Designing an antibody Fv against an excisionase family protein

The target is an excisionase family DNA binding domain protein from Ktedonobacter racemifer DSM 44963.

Target sequence: MKRRTLTAQDEPPHPPIQLQPLLIDVDTVAVVLSMGRTKVYELIAREELPVLRFGKAVRVYLPELQAWIVRRIQSERDLIA

Starting Fv, with VH and VL each numbered sequentially: VH: QVQLQESGPGLVKPSETLSVTCTVSGGSVSSTNVLEGWIRQPPGKGLEWIGSIFNGGSTNYNPSLKSRVTISVDTSKNQFSLKLSSVTAADTAVYYCARMELIEDEEEGILVFGGFPHWGQGTLVTVSS VL: DIQMTQSPSTLSASVGDSVTITCRASQSVSSKLAWYQQKPGKAPKLLIYKASTLQSGVPSRFSGSGSGTEFTLTISSLQPDDFATYYCQQYLGRYFTFGQGTKLEIK

Predicted starting complex, target first:
Amino acid sequence: MKRRTLTAQDEPPHPPIQLQPLLIDVDTVAVVLSMGRTKVYELIAREELPVLRFGKAVRVYLPELQAWIVRRIQSERDLIA
Amino acid sequence: QVQLQESGPGLVKPSETLSVTCTVSGGSVSSTNVLEGWIRQPPGKGLEWIGSIFNGGSTNYNPSLKSRVTISVDTSKNQFSLKLSSVTAADTAVYYCARMELIEDEEEGILVFGGFPHWGQGTLVTVSS
Amino acid sequence: DIQMTQSPSTLSASVGDSVTITCRASQSVSSKLAWYQQKPGKAPKLLIYKASTLQSGVPSRFSGSGSGTEFTLTISSLQPDDFATYYCQQYLGRYFTFGQGTKLEIK
């Protein structure tokens, strides 16, 4: 996980990073997952897709979505094997 | 600046597979914030979105074409490709590749797609006996 | 499937005129709509995204408005370079669709 690796890694020198959002909305999640919006909302309702909630707004942390995809692929292989 | 260049066969016979390739320069074909797409335009007609690939992995295809469409990436050549199977004369068109990156929506503080700012020049593919 | 319908299909105007092109969606696309300009033999050029945000490098005489199902592209003080075909495109969710196009011709 990203917190485990905060130490011991050198990053190249770069200018001060402006804070950029890494959050996406459900419409963008639908593109990334190749799923309909309804199925994305179903995953959210079943708490299978990790989300952040800000009032009524639902946001997904893009790096976490990518990690979730990897975990889902591994789970599918374990079920088939 | 990112640039896109299509290459295609020019002529394809009915029932065969149409294949078009887009070469990306000035950027990586596979990157965490990138959506690459294929759009076609029959001569004298409008634009039709064929499909897209996100980050070199997840694909979405126009439902009217989806059983015939495959989009893939070759990272070693920095290319992405379209294959359209079982073609007919109705598939005669100029084929464009296009690319966008997720951009900041400052109003909502999230990353969104915002249309395709990068296009290739287009390549005509004719389906004829 | 979200259908996008443009009107008019063809529009005649003179240099200096202001024109408006309309795009209607079969269901709400929120503000997830783009406008493109295309000249004969050329690829489309992105003008506007998010219904009203001007793409970098596009002249300010182009403007977009609308949300939900009704959208407009307005071109004020037409220049000779503006005579082209214009397309709207929705990008709500994972499937994208273009309108059928509006050809803007010199009167």

Every structure here is predicted, and every binding outcome is computed from those structures rather than measured.

The first mutant is VH T32S/E104Y. VH Thr32 grazes target Gln66, and VH Glu104 in CDR-H3 rests on target Pro21. All told, the mutant is predicted to bind more strongly than the starting design, and it becomes the reference on which later swaps are made. Ser32 brushes target Leu62 and Gln66, while Tyr104 stays on Pro21. An aromatic ring probably suits proline better than a carboxylate does, but neither swap is tested alone.

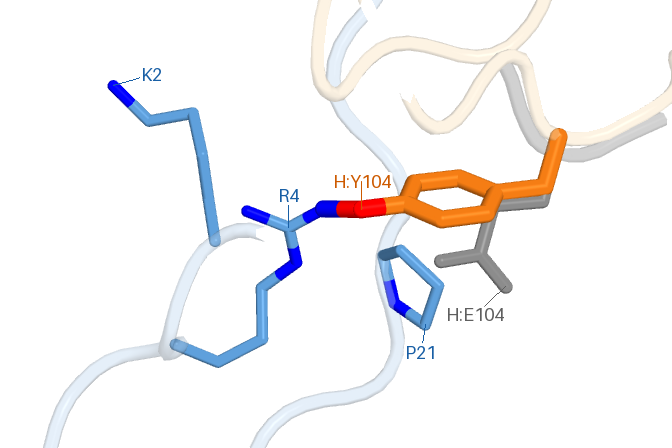
VH E104Y near target Lys2, Arg4 and Pro21, with the old side chain gray, the new one orange and target residues blue. Here and below, any dashes link polar atoms that lie close in one sampled model; the text counts only contacts that most of the models share.

VH F54Y/S58D changes CDR-H2, where Phe54 lies against target Val32 and Ser58 hydrogen bonds to that valine's backbone. Against the target, the mutant is predicted to perform worse than the reference. It has no reliable pose from which to read contacts. Aspartate may be a poor substitute because, unlike serine, its side chain cannot donate a hydrogen bond, though either swap could be responsible.

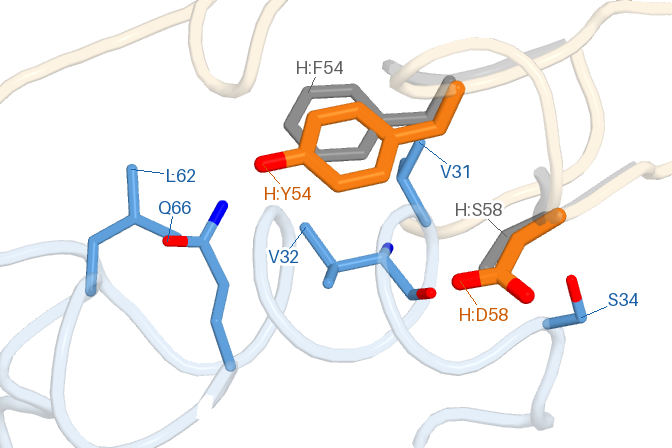
VH F54Y/S58D laid onto the reference pose, with target Val31, Val32, Ser34, Leu62 and Gln66.

VH L111K replaces a CDR-H3 leucine that contacts target Pro21 and Leu22 and pairs backbone to backbone with Leu23. When it is introduced into the reference, predicted binding is essentially unchanged, and the swap is not kept. Lys111 gives up Leu22 but retains Pro21 and the backbone bond. Its long aliphatic stem probably stands in for much of the leucine.

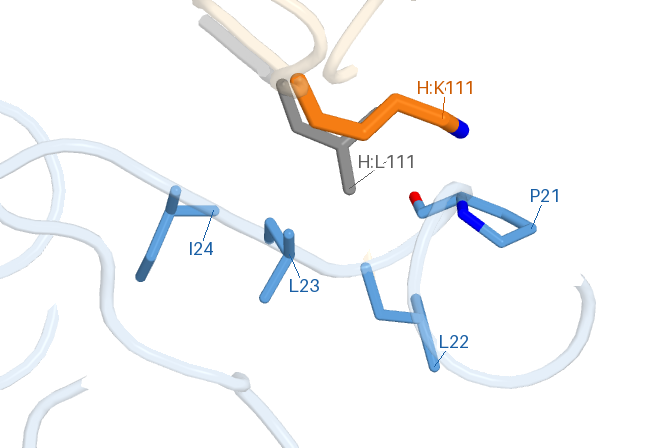
VH L111K beside target Pro21, Leu22, Leu23 and Ile24.

VL R94I replaces a CDR-L3 arginine that lies along target Val31, Ser34 and Met35 and hydrogen bonds to the Ser34 backbone. The mutant's modelled grip on the target loosens. Its placement is too uncertain to assign contacts, but isoleucine lacks both arginine's reach and its hydrogen bond donors, which may account for the loss.

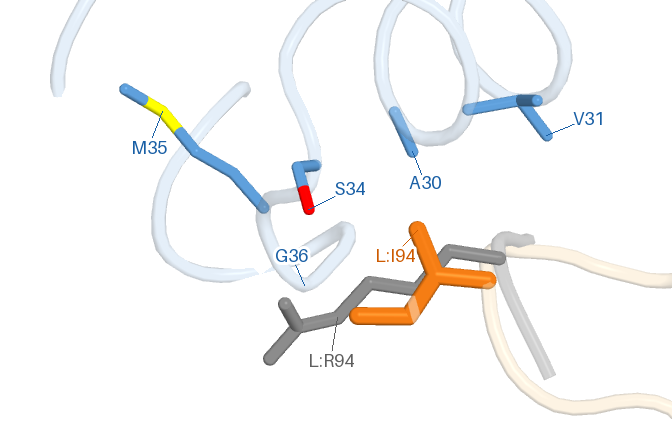
VL R94I with target Ala30, Val31, Ser34, Met35 and Gly36.

In VH F113Y/VL L92G, the original phenylalanine sits on target Thr28 and Val31, and the leucine on target Asp27 and Arg37. The mutant behaves as a compromised binder in the prediction. Tyr113 keeps both partners, but Gly92 hardly reaches Asp27. VH Glu108 also loses its salt bridge to target Arg59, and VH Leu111 comes off target Pro21. Removing the VL leucine side chain is a plausible cause, although the swaps are not separated.

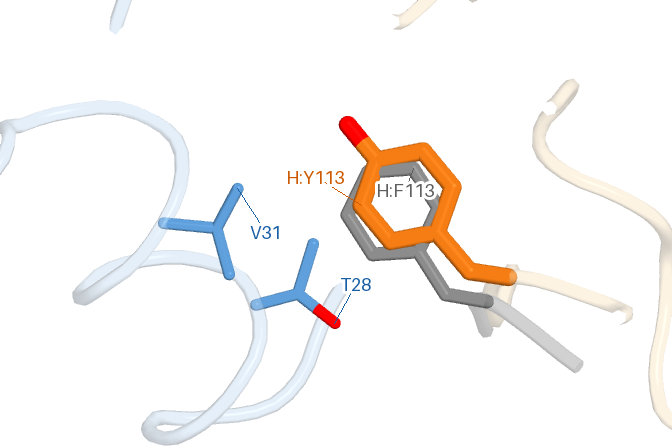
VH F113Y beside target Thr28 and Val31.

VH N33R/F54Y alters Asn33 in CDR-H1, which has no consistent target partner, and Phe54, which rests on target Val32. All told, this mutant is expected to bind more strongly, and it becomes the reference. Arg33 skims target Gln20 and Leu22, and Tyr54 stays on Val32. Elsewhere, VH Leu35 now meets target Val31, the VL Gly93 backbone hydrogen bonds to target Asp27, and VL Arg94 reaches target Ala30, so the gain may come from closer seating overall. Since F54Y appears in both a weaker and a stronger mutant, suspicion for the earlier loss leans toward S58D.

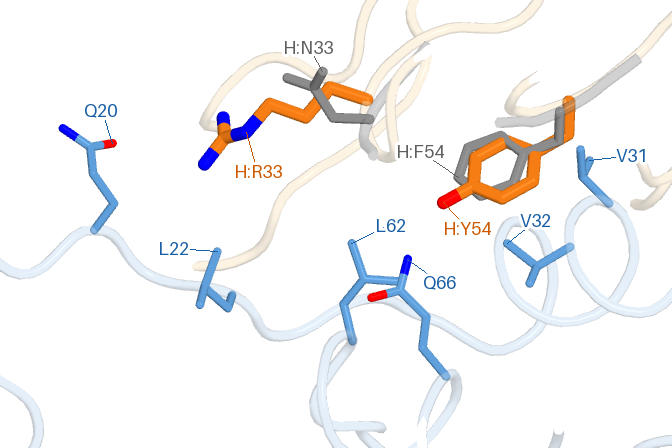
VH N33R/F54Y with target Gln20, Leu22, Val31, Val32, Leu62 and Gln66.

VL R94P/F96Y changes CDR-L3. Arg94 spans target Ala30, Val31 and Ser34 through Gly36, bonding to the Ser34 and Met35 backbone, while Phe96 makes no lasting contact. In the model, the mutant performs worse than the reference. Pro94 keeps Ala30, Met35 and Gly36 but forms no hydrogen bonds, Tyr96 only grazes Val31, and VL Gly93 loses its bond to target Asp27. Proline may both remove donors and distort the neighboring backbone.

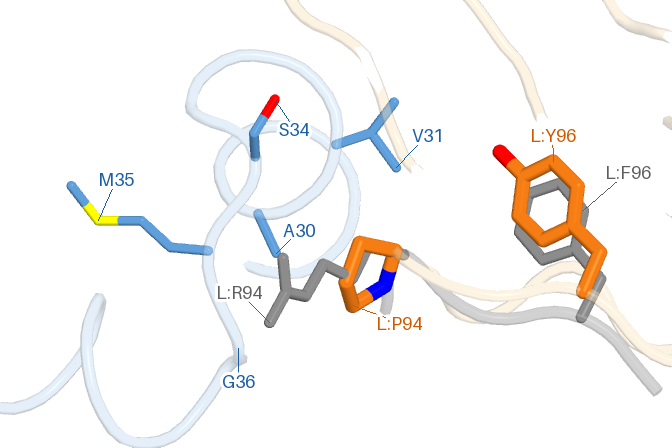
VL R94P/F96Y with target Ala30, Val31, Ser34, Met35 and Gly36.

VH L111Y swaps the leucine that contacts target Pro21 and Leu22 and pairs with the Leu23 backbone. When it is introduced, computed binding improves, and the mutant becomes the reference. Tyr111 preserves those contacts and adds target Gln20. VH Tyr104 moves from Pro21 to Gln20, and VH Glu108 gains a backbone hydrogen bond to target Arg59. The broad ring probably covers this target loop more fully than leucine or lysine can.

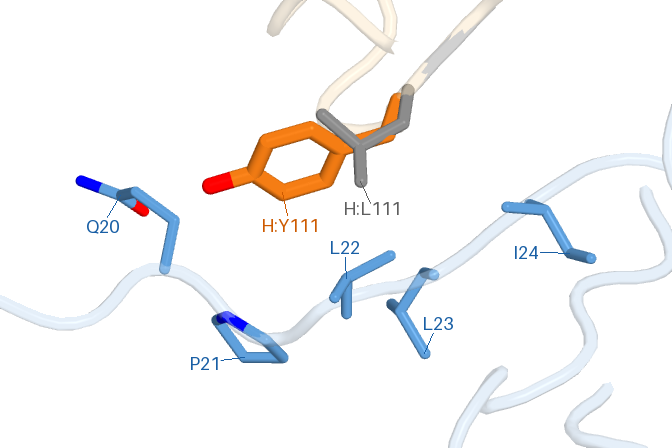
VH L111Y beside target Gln20 through Ile24.

VH L35N/V112T replaces Leu35, which leans on target Val31, and Val112, which has no regular contact. The predicted grip loosens sharply. The pose shifts, Asn35 scarcely meets Val31, and Thr112 hydrogen bonds to target Asp25. VH Tyr54 loses a hydrogen bond to target Gln66, and VH Tyr111 leaves target Gln20 and Pro21. A polar amide facing a valine may be what unseats the Fv.

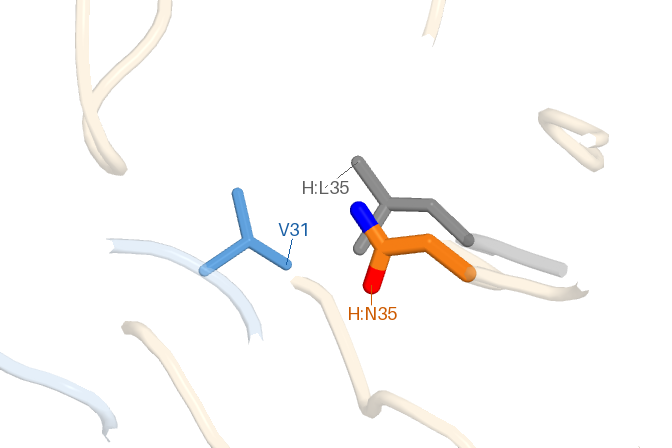
VH L35N beside target Val31.

VH L35N alone replaces the same leucine on target Val31. The mutant is modelled as a severely compromised binder, with no dependable pose. This swap is therefore enough for a large loss, which suggests that nonpolar contact with Val31 anchors the interface.

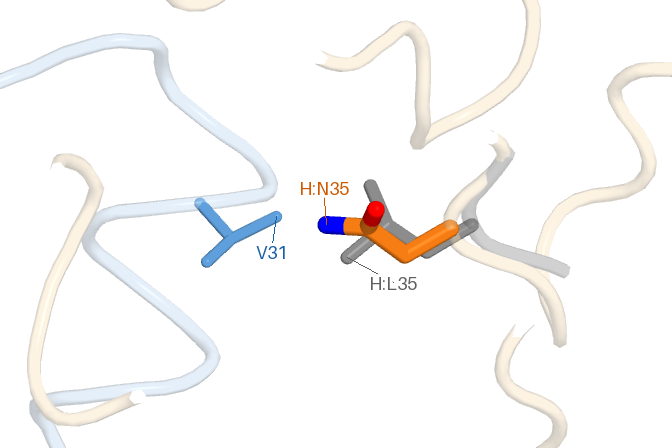
VH L35N laid onto the reference pose, with target Val31.

VH Y111N replaces the tyrosine that covers target Gln20, Pro21 and Leu22 and pairs with Leu23. All told, the mutant is predicted to bind more weakly. Asn111 keeps Leu22 and the backbone pairing and adds a hydrogen bond to the Leu23 backbone, but it lets go of Gln20 and Pro21. Covering the loop seems to matter more than an extra polar bond, as leucine, lysine and tyrosine all reach Pro21.

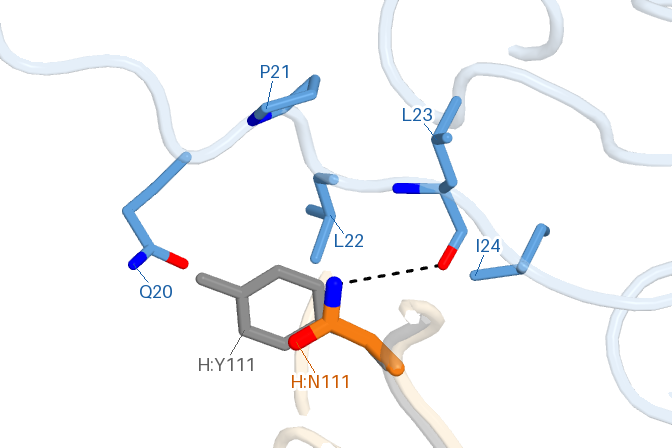
VH Y111N beside target Gln20 through Ile24.

VH V112T alone changes a valine with no persistent target contact. Its computed performance is on par with the reference, and valine stays. Thr112 hydrogen bonds to target Asp25 and Thr28, perhaps only repaying the cost of taking these groups out of water. This further points to L35N as the cause of the double mutant's loss.

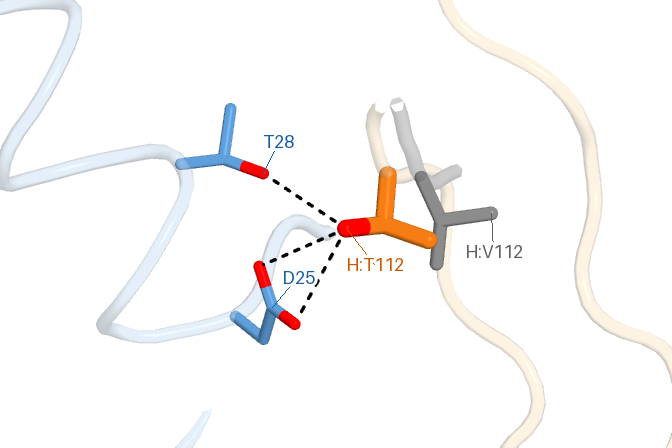
VH V112T with target Asp25 and Thr28.

In VH I110L/VL R94P, the original isoleucine touches target Leu23, Asp25 and Arg59, and the arginine spans target Ala30, Val31 and Ser34 through Gly36, bonding to the Ser34 backbone. When both swaps enter the reference, predicted binding is weakened. Leu110 loses Asp25, and Pro94 holds only Met35. VL Phe96 picks up Val31, but VL Gly93 again loses its bond to target Asp27. Every mutant lacking VL Arg94 fares worse, so R94P is the likelier cause, though I110L may contribute.

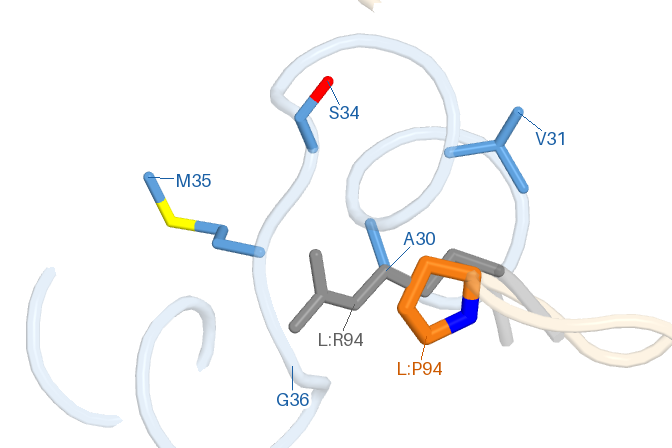
VL R94P with target Ala30, Val31, Ser34, Met35 and Gly36.

VL V29I changes a CDR-L1 valine that does not steadily engage the target. The modelled grip neither tightens nor loosens, and the reference stands. Ile29 finds no partner either, so the added carbon probably lies outside the interface.

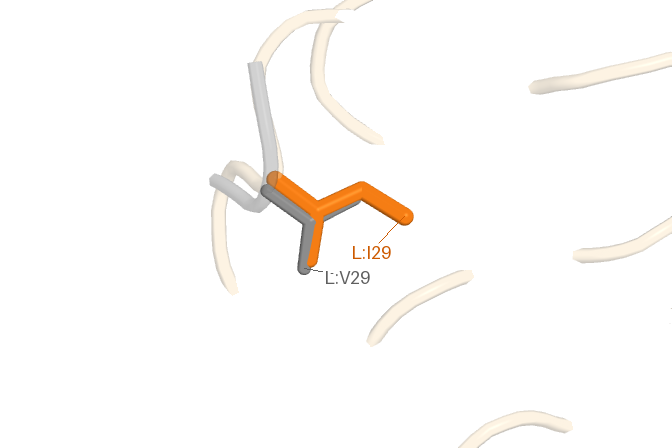
VL V29I, with no target residue close enough to be drawn.

VL K32Y replaces a CDR-L1 lysine that forms salt bridges with target Asp25 and Asp27 and lies against Asp27. The mutant is predicted to be a much poorer binder. No trustworthy pose emerges, but a neutral ring cannot form those salt bridges, and the acidic pair probably needs a positive partner.

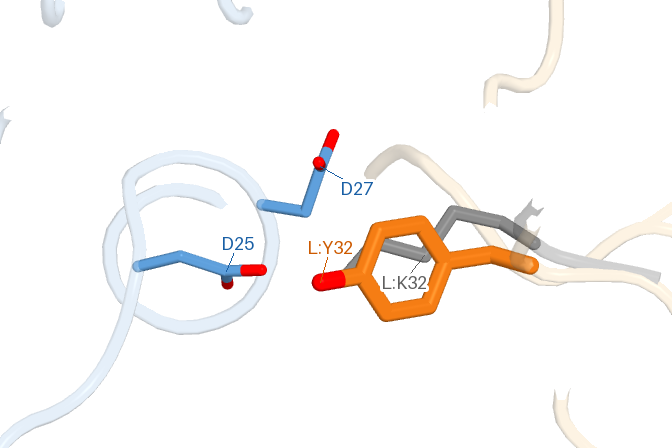
VL K32Y laid onto the reference pose, with target Asp25 and Asp27.

The best design carries VH T32S/N33R/F54Y/E104Y/L111Y with VL unchanged. It is predicted to bind far better than the starting Fv, with moderate confidence in the modelled interface.

Final sequence: VH: QVQLQESGPGLVKPSETLSVTCTVSGGSVSSSRVLEGWIRQPPGKGLEWIGSIYNGGSTNYNPSLKSRVTISVDTSKNQFSLKLSSVTAADTAVYYCARMELIYDEEEGIYVFGGFPHWGQGTLVTVSS VL: DIQMTQSPSTLSASVGDSVTITCRASQSVSSKLAWYQQKPGKAPKLLIYKASTLQSGVPSRFSGSGSGTEFTLTISSLQPDDFATYYCQQYLGRYFTFGQGTKLEIK

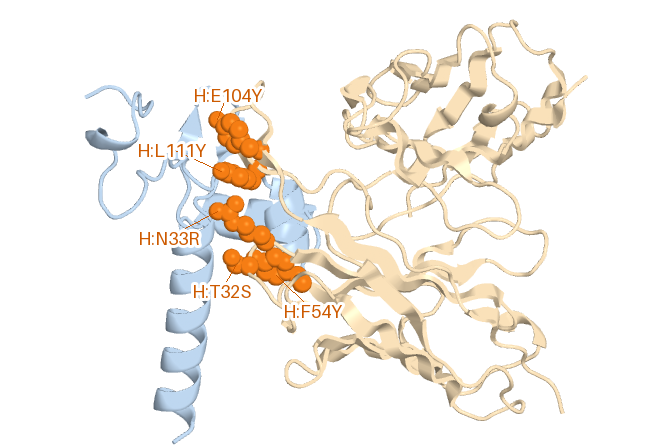
The whole final complex, with the target pale blue, the Fv pale orange and side chains that differ from the start as orange spheres.

The predictions favor a binder with a positive charge at VL 32 facing target Asp25 and Asp27, and a nonpolar side chain at VH 35 against target Val31. They also favor a long hydrogen bond donor, arginine, at VL 94 along target Ser34 to Gly36, and a large aromatic at VH 111 that covers target Gln20 to Leu22 while its backbone pairs with Leu23. VH Ser32, Arg33, Tyr54 and Tyr104 are supported only as parts of paired swaps. The same caution applies to keeping VH Ser58, VH Ile110 and VL Leu92.

The swaps to avoid most are VL K32Y and VH L35N, which remove the charge and the nonpolar anchor. Isoleucine or proline at VL 94 and a short polar residue at VH 111 also go with weaker predicted binding. Extra hydrogen bonds from VH Asn111 or Thr112 bring no predicted gain, so preserving packing and charge pairing comes first.